Target, an SMI1/KNR4 family (SUKH-1) protein from Duganella sp. CF458: MADFGDLEQALGYLLPESFKQHYIRYNGGAPSDTQVPGDDAWEPTEVAMFYSIKHPLPGQDSTSEMLNHFQAMRAKRVIPDFFLPFAWDPGGNFFGLDLRDEGVAYYATDVFDPALSQAENYKKAQRHVARSFEHFLEILEPNPDASW

Starting design, an 85-residue minibinder: SLEERVLEYLKDDELFEELKKYVLERFNKGDPDLENFASDKELEFHLNFVHKRVKSLKDDIEKALKFLRKLGHYPRVFLRFIKSQ

In silico complex, binder last:
Amino acid sequence: MADFGDLEQALGYLLPESFKQHYIRYNGGAPSDTQVPGDDAWEPTEVAMFYSIKHPLPGQDSTSEMLNHFQAMRAKRVIPDFFLPFAWDPGGNFFGLDLRDEGVAYYATDVFDPALSQAENYKKAQRHVARSFEHFLEILEPNPDASW
Amino acid sequence: SLEERVLEYLKDDELFEELKKYVLERFNKGDPDLENFASDKELEFHLNFVHKRVKSLKDDIEKALKFLRKLGHYPRVFLRFIKSQ
């Protein structure tokens, strides 16, 4: 069983049970359904890869592990301390868990301004995607452009 | 256009190796447009993902341009590469 204790200790937050159950069953990698649907305000987006727990993904280094990635982004002041990236889109923007309310947000790092605080950057560039990790998995759709 | 030139470099295997080398060098020098990548290995995986996607779209330029425009910081770094040629 994947050990979530190190991650929870580093975060200072408990992880939702649905999140843990997903990673027990499927420890990161490319999902089969990748499209996050859009709405009137936002174009659809894509999940390229889920970060893994404790074991790097095939062909990647240790930064593919969720804790190591989180720590790297914190050290660079890219993310606030309540945002846990669990997946990335093709451009390196993040899908993450807001640990304060367990919702899922998309954080578009393309507008990152190093002169602003982490919270200011997140506030201007985040958008709500799903009410929980379980809901996020439920809304994923096939992406016709991702098929081989 | 500049975007179409970027797509040429993303589609062709030899041109892509030139683009990839440039982007990885910018990352190692601390380019602020690449701060969202945790390591050069992660960035290379992203670049390879983008290369494979553009190749899989074949000659559907509308889909390829739409994909490129969703990449966030990539247009800035890719545009700098094109202008440096």
């Amino acid at each position: 069983m994947a050990d979530f204790g190190d991650l929870e200790q580093a975060l200072g937050y408990l992880l939702p049970e649905s999140f843990k159950q997903h990673y027990i069953r499927y420890n990161g990698g490319a999902p089969s359904d990748t499209q996050v649907p859009g709405d009137d305000a936002w174009e659809p987006t894509e999940v390229a890869m889920f970060y893994s727990i404790k074991h790097p993904l095939p062909g990647q280094d240790s930064t593919s592990e969720m804790l190591n990635h989180f720590q790297a982004m914190r050290a660079k002041r890219v993310i606030p301390d309540f945002f846990l990236p669990f997946a990335w889109d093709p451009g390196g923007n993040f899908f993450g868990l807001d640990l304060r309310d367990e919702g899922v947000a998309y954080y578009a790092t393309d507008v990152f301004d190093p002169a602003l605080s982490q919270a200011e950057n997140y506030k201007k560039a985040q958008r709500h995607v799903a009410r929980s990790f379980e809901h996020f998995l439920e809304i994923l759709e096939p992406n016709p452009d991702a098929s081989w | 256009s500049l975007e179409e030139r970027v797509l040429e470099y993303l589609k062709d295997d030899e041109l892509f190796e030139e683009l990839k080398k440039y982007v990885l060098e910018r990352f190692n020098k601390g380019d602020p447009d690449l701060e969202n990548f945790a390591s050069d290995k992660e960035l290379e995986f992203h670049l390879n993902f983008v290369h494979k996607r553009v190749k899989s779209l074949k000659d559907d330029i509308e889909k390829a341009l739409k994909f490129l425009r969703k990449l966030g910081h990539y247009p800035r770094v890719f545009l700098r590469f094109i202008k440096s040629q």

The site includes a hydrophobic patch of target A48, M49, W88 and P90, the neighboring G91 and G92, and a charged rim with E46, D61, K76, D110 and D145. The binder meets it with the loop at positions 35 to 39 and helices 3, 4 and 5. All structures and outcomes here come from computational prediction, and real binding may differ.

## Mutant 1: the loop

E35->R is predicted to be advantageous and is carried into the working design. The glutamate forms a salt bridge with target K76. Arginine gives that up, keeps the backbone hydrogen bond to K76, and lies against target F112. A long cationic side chain suits an aromatic ring, which may outweigh the lost charge pair. Nearby, binder Y74 reaches target G91, while binder N36 loses its hydrogen bond to target T109.

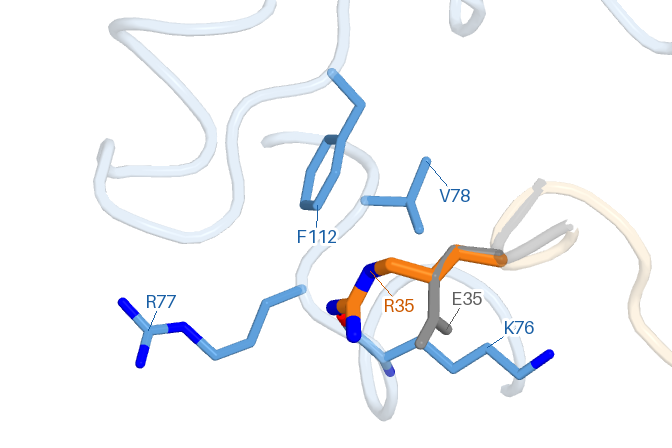
E35->R near target K76, V78 and F112, with the old side chain gray, the new one orange and target residues blue. Each close-up shows one of several predicted models, with close polar atoms joined by dashes; the description keeps to bonds found in a majority of the models.

## Mutant 2: helix 2, the loop and helix 4

With F27->A + F37->Y + K63->Y, predicted affinity decreases, so the working design stands. Alanine drops a marginal contact with target K76. Y37 keeps the backbone hydrogen bond to K76 but no longer rests on target G92. Y63 still hydrogen bonds to target D145, without lysine's salt bridge or its contact with target W148. Any of these losses could contribute.

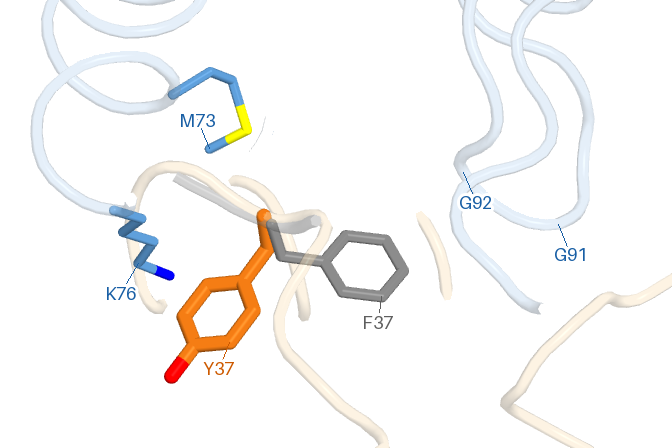
F37->Y with target M73, K76, G91 and G92.

## Mutant 3: the loop and helices 3 and 5

S39->A + R53->S + Y74->R scores below the working design and is set aside. Alanine lacks the hydroxyl that bonds to target D61 and T63, and serine cannot replace the salt bridge from binder R53 to target E46. R74 adds hydrogen bonds to target T109 and the G91 backbone, apparently without making up for the other changes.

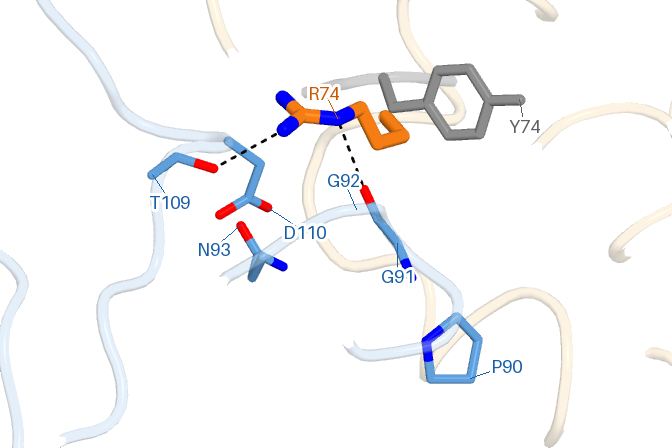
Y74->R with target G91, T109 and D110.

## Mutant 4: helices 3 and 4

K41->L + K70->R + L71->E is predicted to be severely damaging and is dropped. In the working design, K41 lies against target D61, K70 hydrogen bonds to the target P44 backbone, and L71 covers target P90 and G91. The mutant cannot be placed reliably on the target, so its contacts are unknown. Burying a carboxylate against proline is a plausible cause, though not an isolated one.

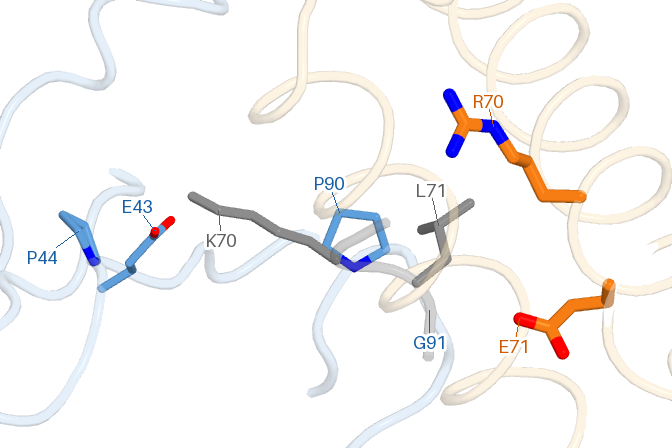
L71->E and K70->R laid onto the working design's pose, near target P44, P90 and G91.

## Mutant 5: helices 2 and 3

F27->Y + L57->M is predicted to be tolerated, with no clear gain, and is not kept. The tyrosine turns a glancing contact with target K76 into a hydrogen bond, while methionine loses leucine's faint contact with target D145. Both positions are peripheral, and an exposed hydrogen bond may gain little over bonding to water.

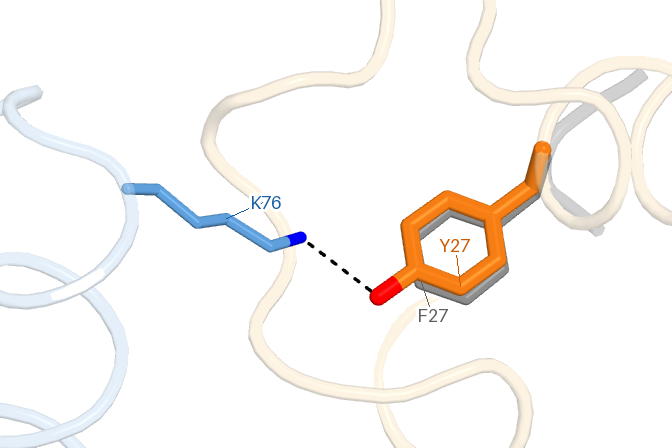
F27->Y beside target K76.

## Mutant 6: helix 4

K63->W alone lowers predicted affinity, and the lysine stays. Tryptophan lies against target D145 but loses both the salt bridge to it and the contact with target W148. This acidic spot seems to prefer a positive charge to a large ring.

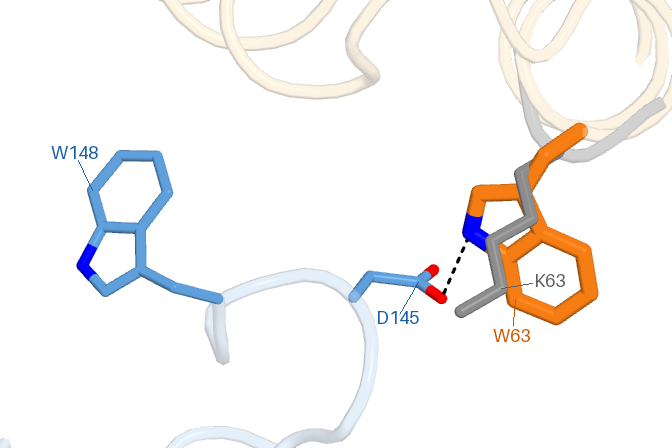
K63->W with target D145 and W148.

## Mutant 7: helices 3 and 4

R53->Y + F67->L is predicted to be damaging and is discarded. Tyrosine exchanges the salt bridge with target E46 for contact with target W148. The smaller leucine falls short of target P90, which the phenylalanine ring reaches. A charge pair and a hydrophobic contact go together, so their costs cannot be separated.

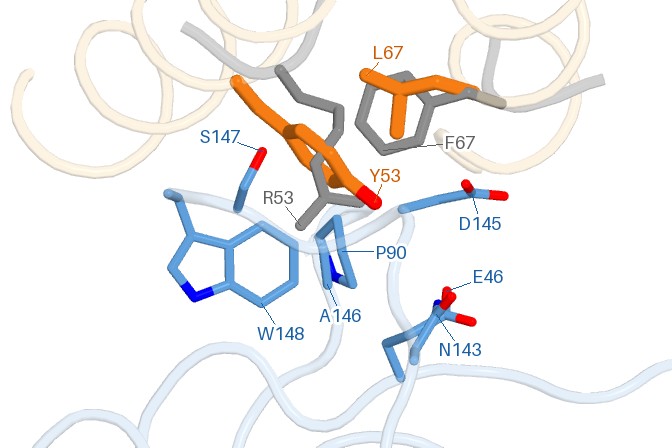
R53->Y and F67->L with target E46, P90 and W148.

## Mutant 8: helix 3

H46->R scores about level with the working design, which keeps histidine. Both side chains rest on target W88, but the hydrogen bond moves from the target P90 backbone to target Y51. Binder E42 loses its own bond to Y51, and binder F49 gains contact with W88. The exchanges appear to cancel.

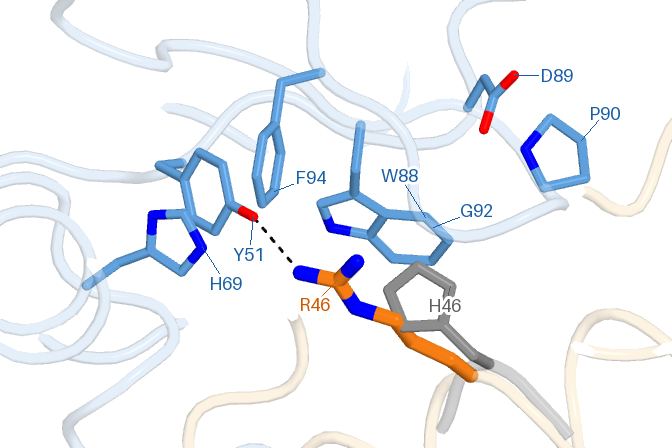
H46->R with target Y51, W88 and P90.

## Mutant 9: the loop and helices 3 and 4

For A38->D + F45->E + F67->L, predicted affinity decreases sharply, and none is kept. F45 normally nestles among target M49, Q60 and W88; glutamate loses those contacts and sits near the like charge of target E65. Position 38 shifts from target T63 to A72, binder S39 loses its hydrogen bonds, and L67 only grazes target P90. Charging a hydrophobic anchor is a likely contributor.

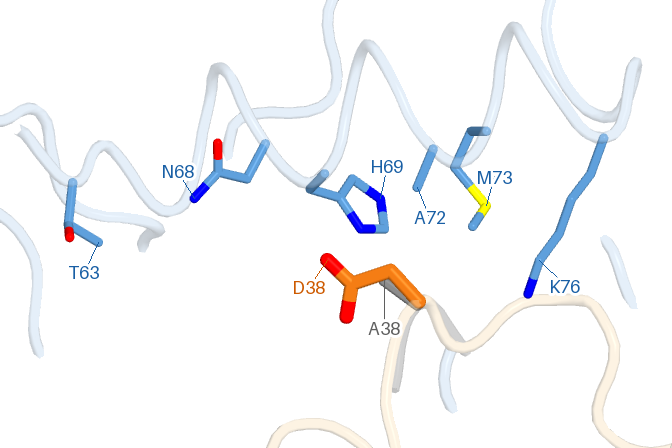
A38->D with target T63, H69 and A72.

## Mutant 10: helix 4

F67->D scores below the working design, so phenylalanine remains. The short, charged aspartate loses target P90, and new contacts from binder F49 and R53 to target W148 do not compensate. Together with the leucine mutants, this suggests that position 67 needs a large nonpolar side chain to reach the proline.

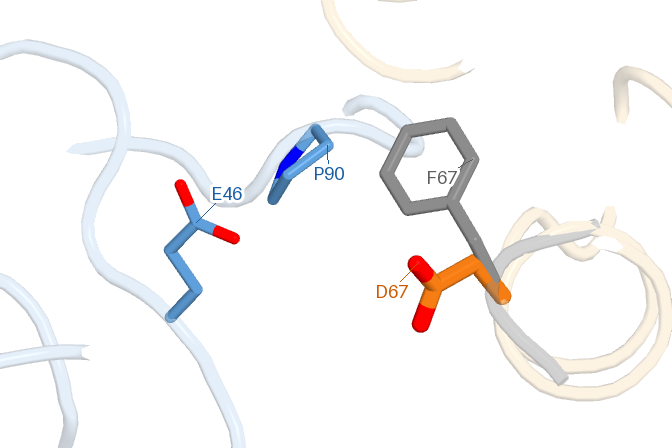
F67->D with target E46 and P90.

## Mutant 11: the loop

L34->P is predicted to be damaging and is left behind. Leucine only brushes target K76, proline makes no lasting contact, and binder N36 even gains contacts with target F94 and T109. The contacts do not explain the result; proline may restrict the loop's backbone unfavorably.

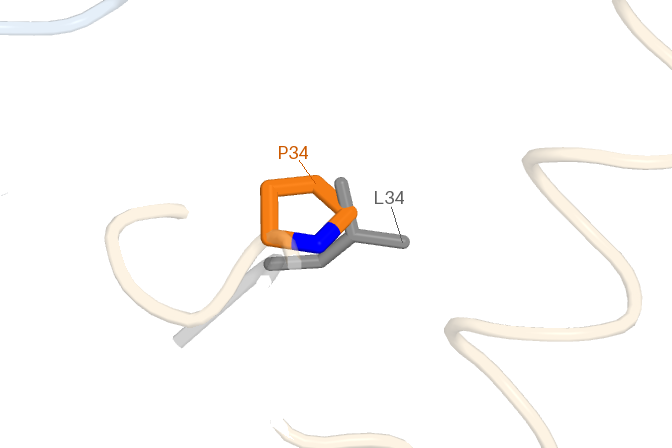
L34->P, with no target residue close enough to be drawn.

## Mutant 12: the loop and helix 5

Predicted affinity decreases with R35->A + N36->M + H73->N, and the working design is unchanged. Alanine keeps the backbone bond to target K76 but loses F112. Methionine touches target G92 and T109 without asparagine's hydrogen bond to the G92 backbone. N73 preserves histidine's contacts with target D110, making the loop changes the likelier cause.

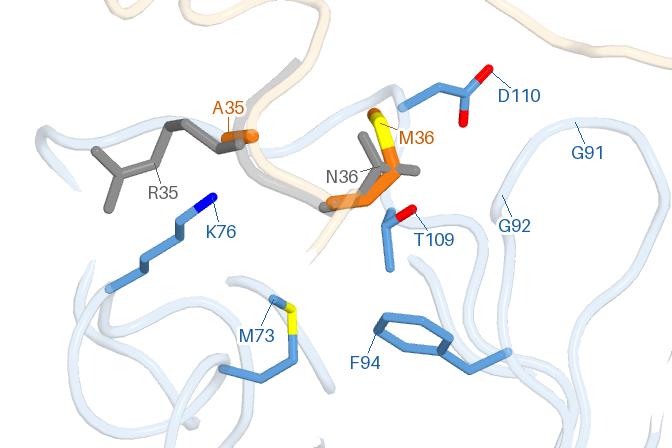
N36->M and R35->A with target K76, G92 and T109.

## Mutant 13: helices 3 and 5

H46->K + P75->Y scores above the working design and replaces it. Lysine stays on target W88 and moves its hydrogen bond from the target P90 backbone to Y51. Position 75 has no steady contact either way, but binder H73 now meets target G92 and bonds backbone to backbone with G91. Binder F49 gains target W88, while binder F37 and S39 lose contact with target G92 and T63, respectively.

Arginine at 46 makes similar contacts without a gain, so removing the proline may help by letting helix 5 settle differently. Neither change is tested alone.

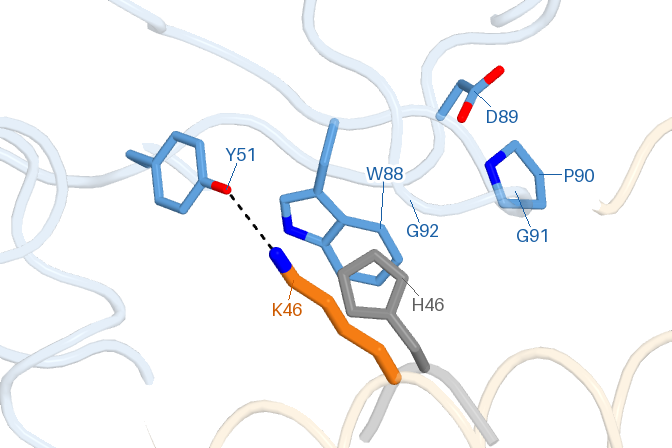
H46->K with target Y51, W88 and P90.

## Mutant 14: helices 1 and 5

K11->L + H73->N + Y74->F increases predicted affinity, and all three join the working design. Position 11 is away from the interface. N73 stays against target D110 but loses histidine's hydrogen bonds to target G91, N93, T109 and D110. F74 covers G91 as tyrosine does, and binder N36 and F37 regain contact with target T109 and G92, respectively. With polar contacts lost, the interface offers no clear explanation for the gain.

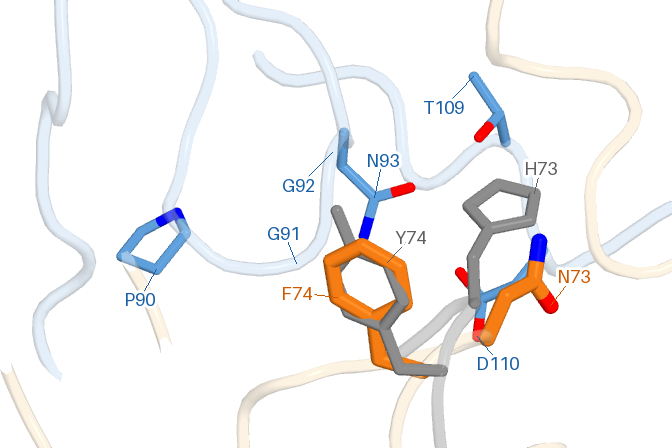
H73->N and Y74->F with target G91, T109 and D110.

## Mutant 15: helix 5

F74->L is predicted to be tolerated but brings no advantage, so phenylalanine stays. Leucine only skims target P90 and G91, while binder N36 gains a hydrogen bond to the G91 backbone and binder R35 loses one to the target T109 backbone. A ring seems dispensable here.

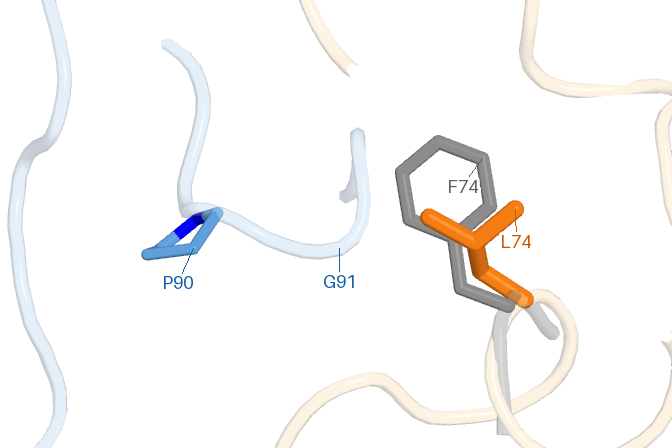
F74->L with target P90 and G91.

## Mutant 16: the loop and helices 3 and 4

R35->V + V50->W + K63->N scores far below the working design and is not adopted. Valine retains target K76, V78 and F112 but loses arginine's bond to the T109 backbone. Asparagine loses the salt bridge with target D145. Where V50 only brushes target P90, tryptophan presses against it and bonds to its backbone, while binder F49 loses P90 and binder L71 loses target G91. The bulky ring may be displacing its neighbors.

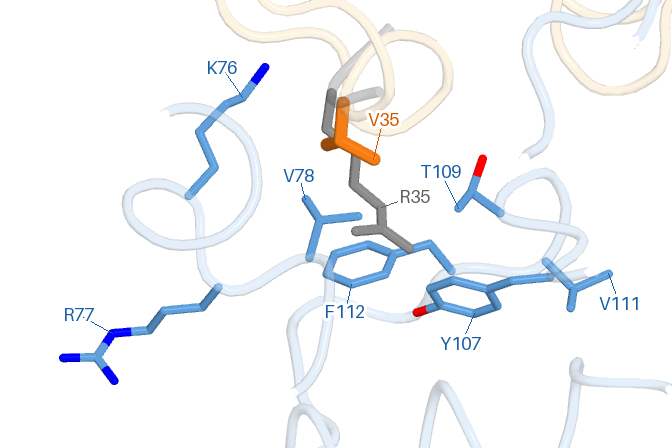
R35->V with target K76, V78, T109 and F112.

## The final design

The best design overall is mutant 14: SLEERVLEYLLDDELFEELKKYVLERFNKGDPDLRNFASDKELEFKLNFVHKRVKSLKDDIEKALKFLRKLGNFYRVFLRFIKSQ

It carries K11->L + E35->R + H46->K + H73->N + Y74->F + P75->Y and scores far above the start, with a confidently predicted interface.

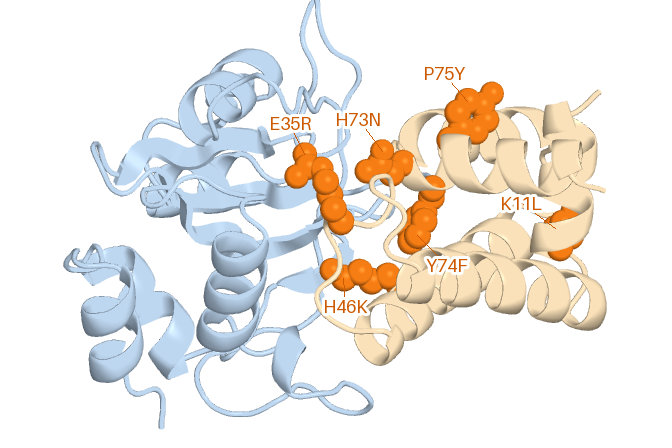
The final complex, with the target pale blue, the binder pale orange and side chains that differ from the start as orange spheres.

The predictions favor a hydrophobic center: binder F45 and F49 over target M49, A48 and W88, and binder F67 and L71 over target P90. Binder F37 and F74 cover the adjacent glycines, with leucine also tolerated at 74.

Around that center, they favor long, positive side chains: binder R35 against target F112, R53 paired with target E46, K63 with target D145, and lysine at 46 beside target W88 and Y51, where histidine and arginine also fit. Binder N36, S39 and K70 supply hydrogen bonds to target G92, D61 and P44. The preferences at 35, 63 and 67 have support from single changes; most others rest on contacts and combined changes.

The predictions disfavor acid at 67, proline at 34 and tryptophan at 63. Less certainly, they argue against acids at 45 and 71, extra bulk at 50, and giving up the salt bridge at 53.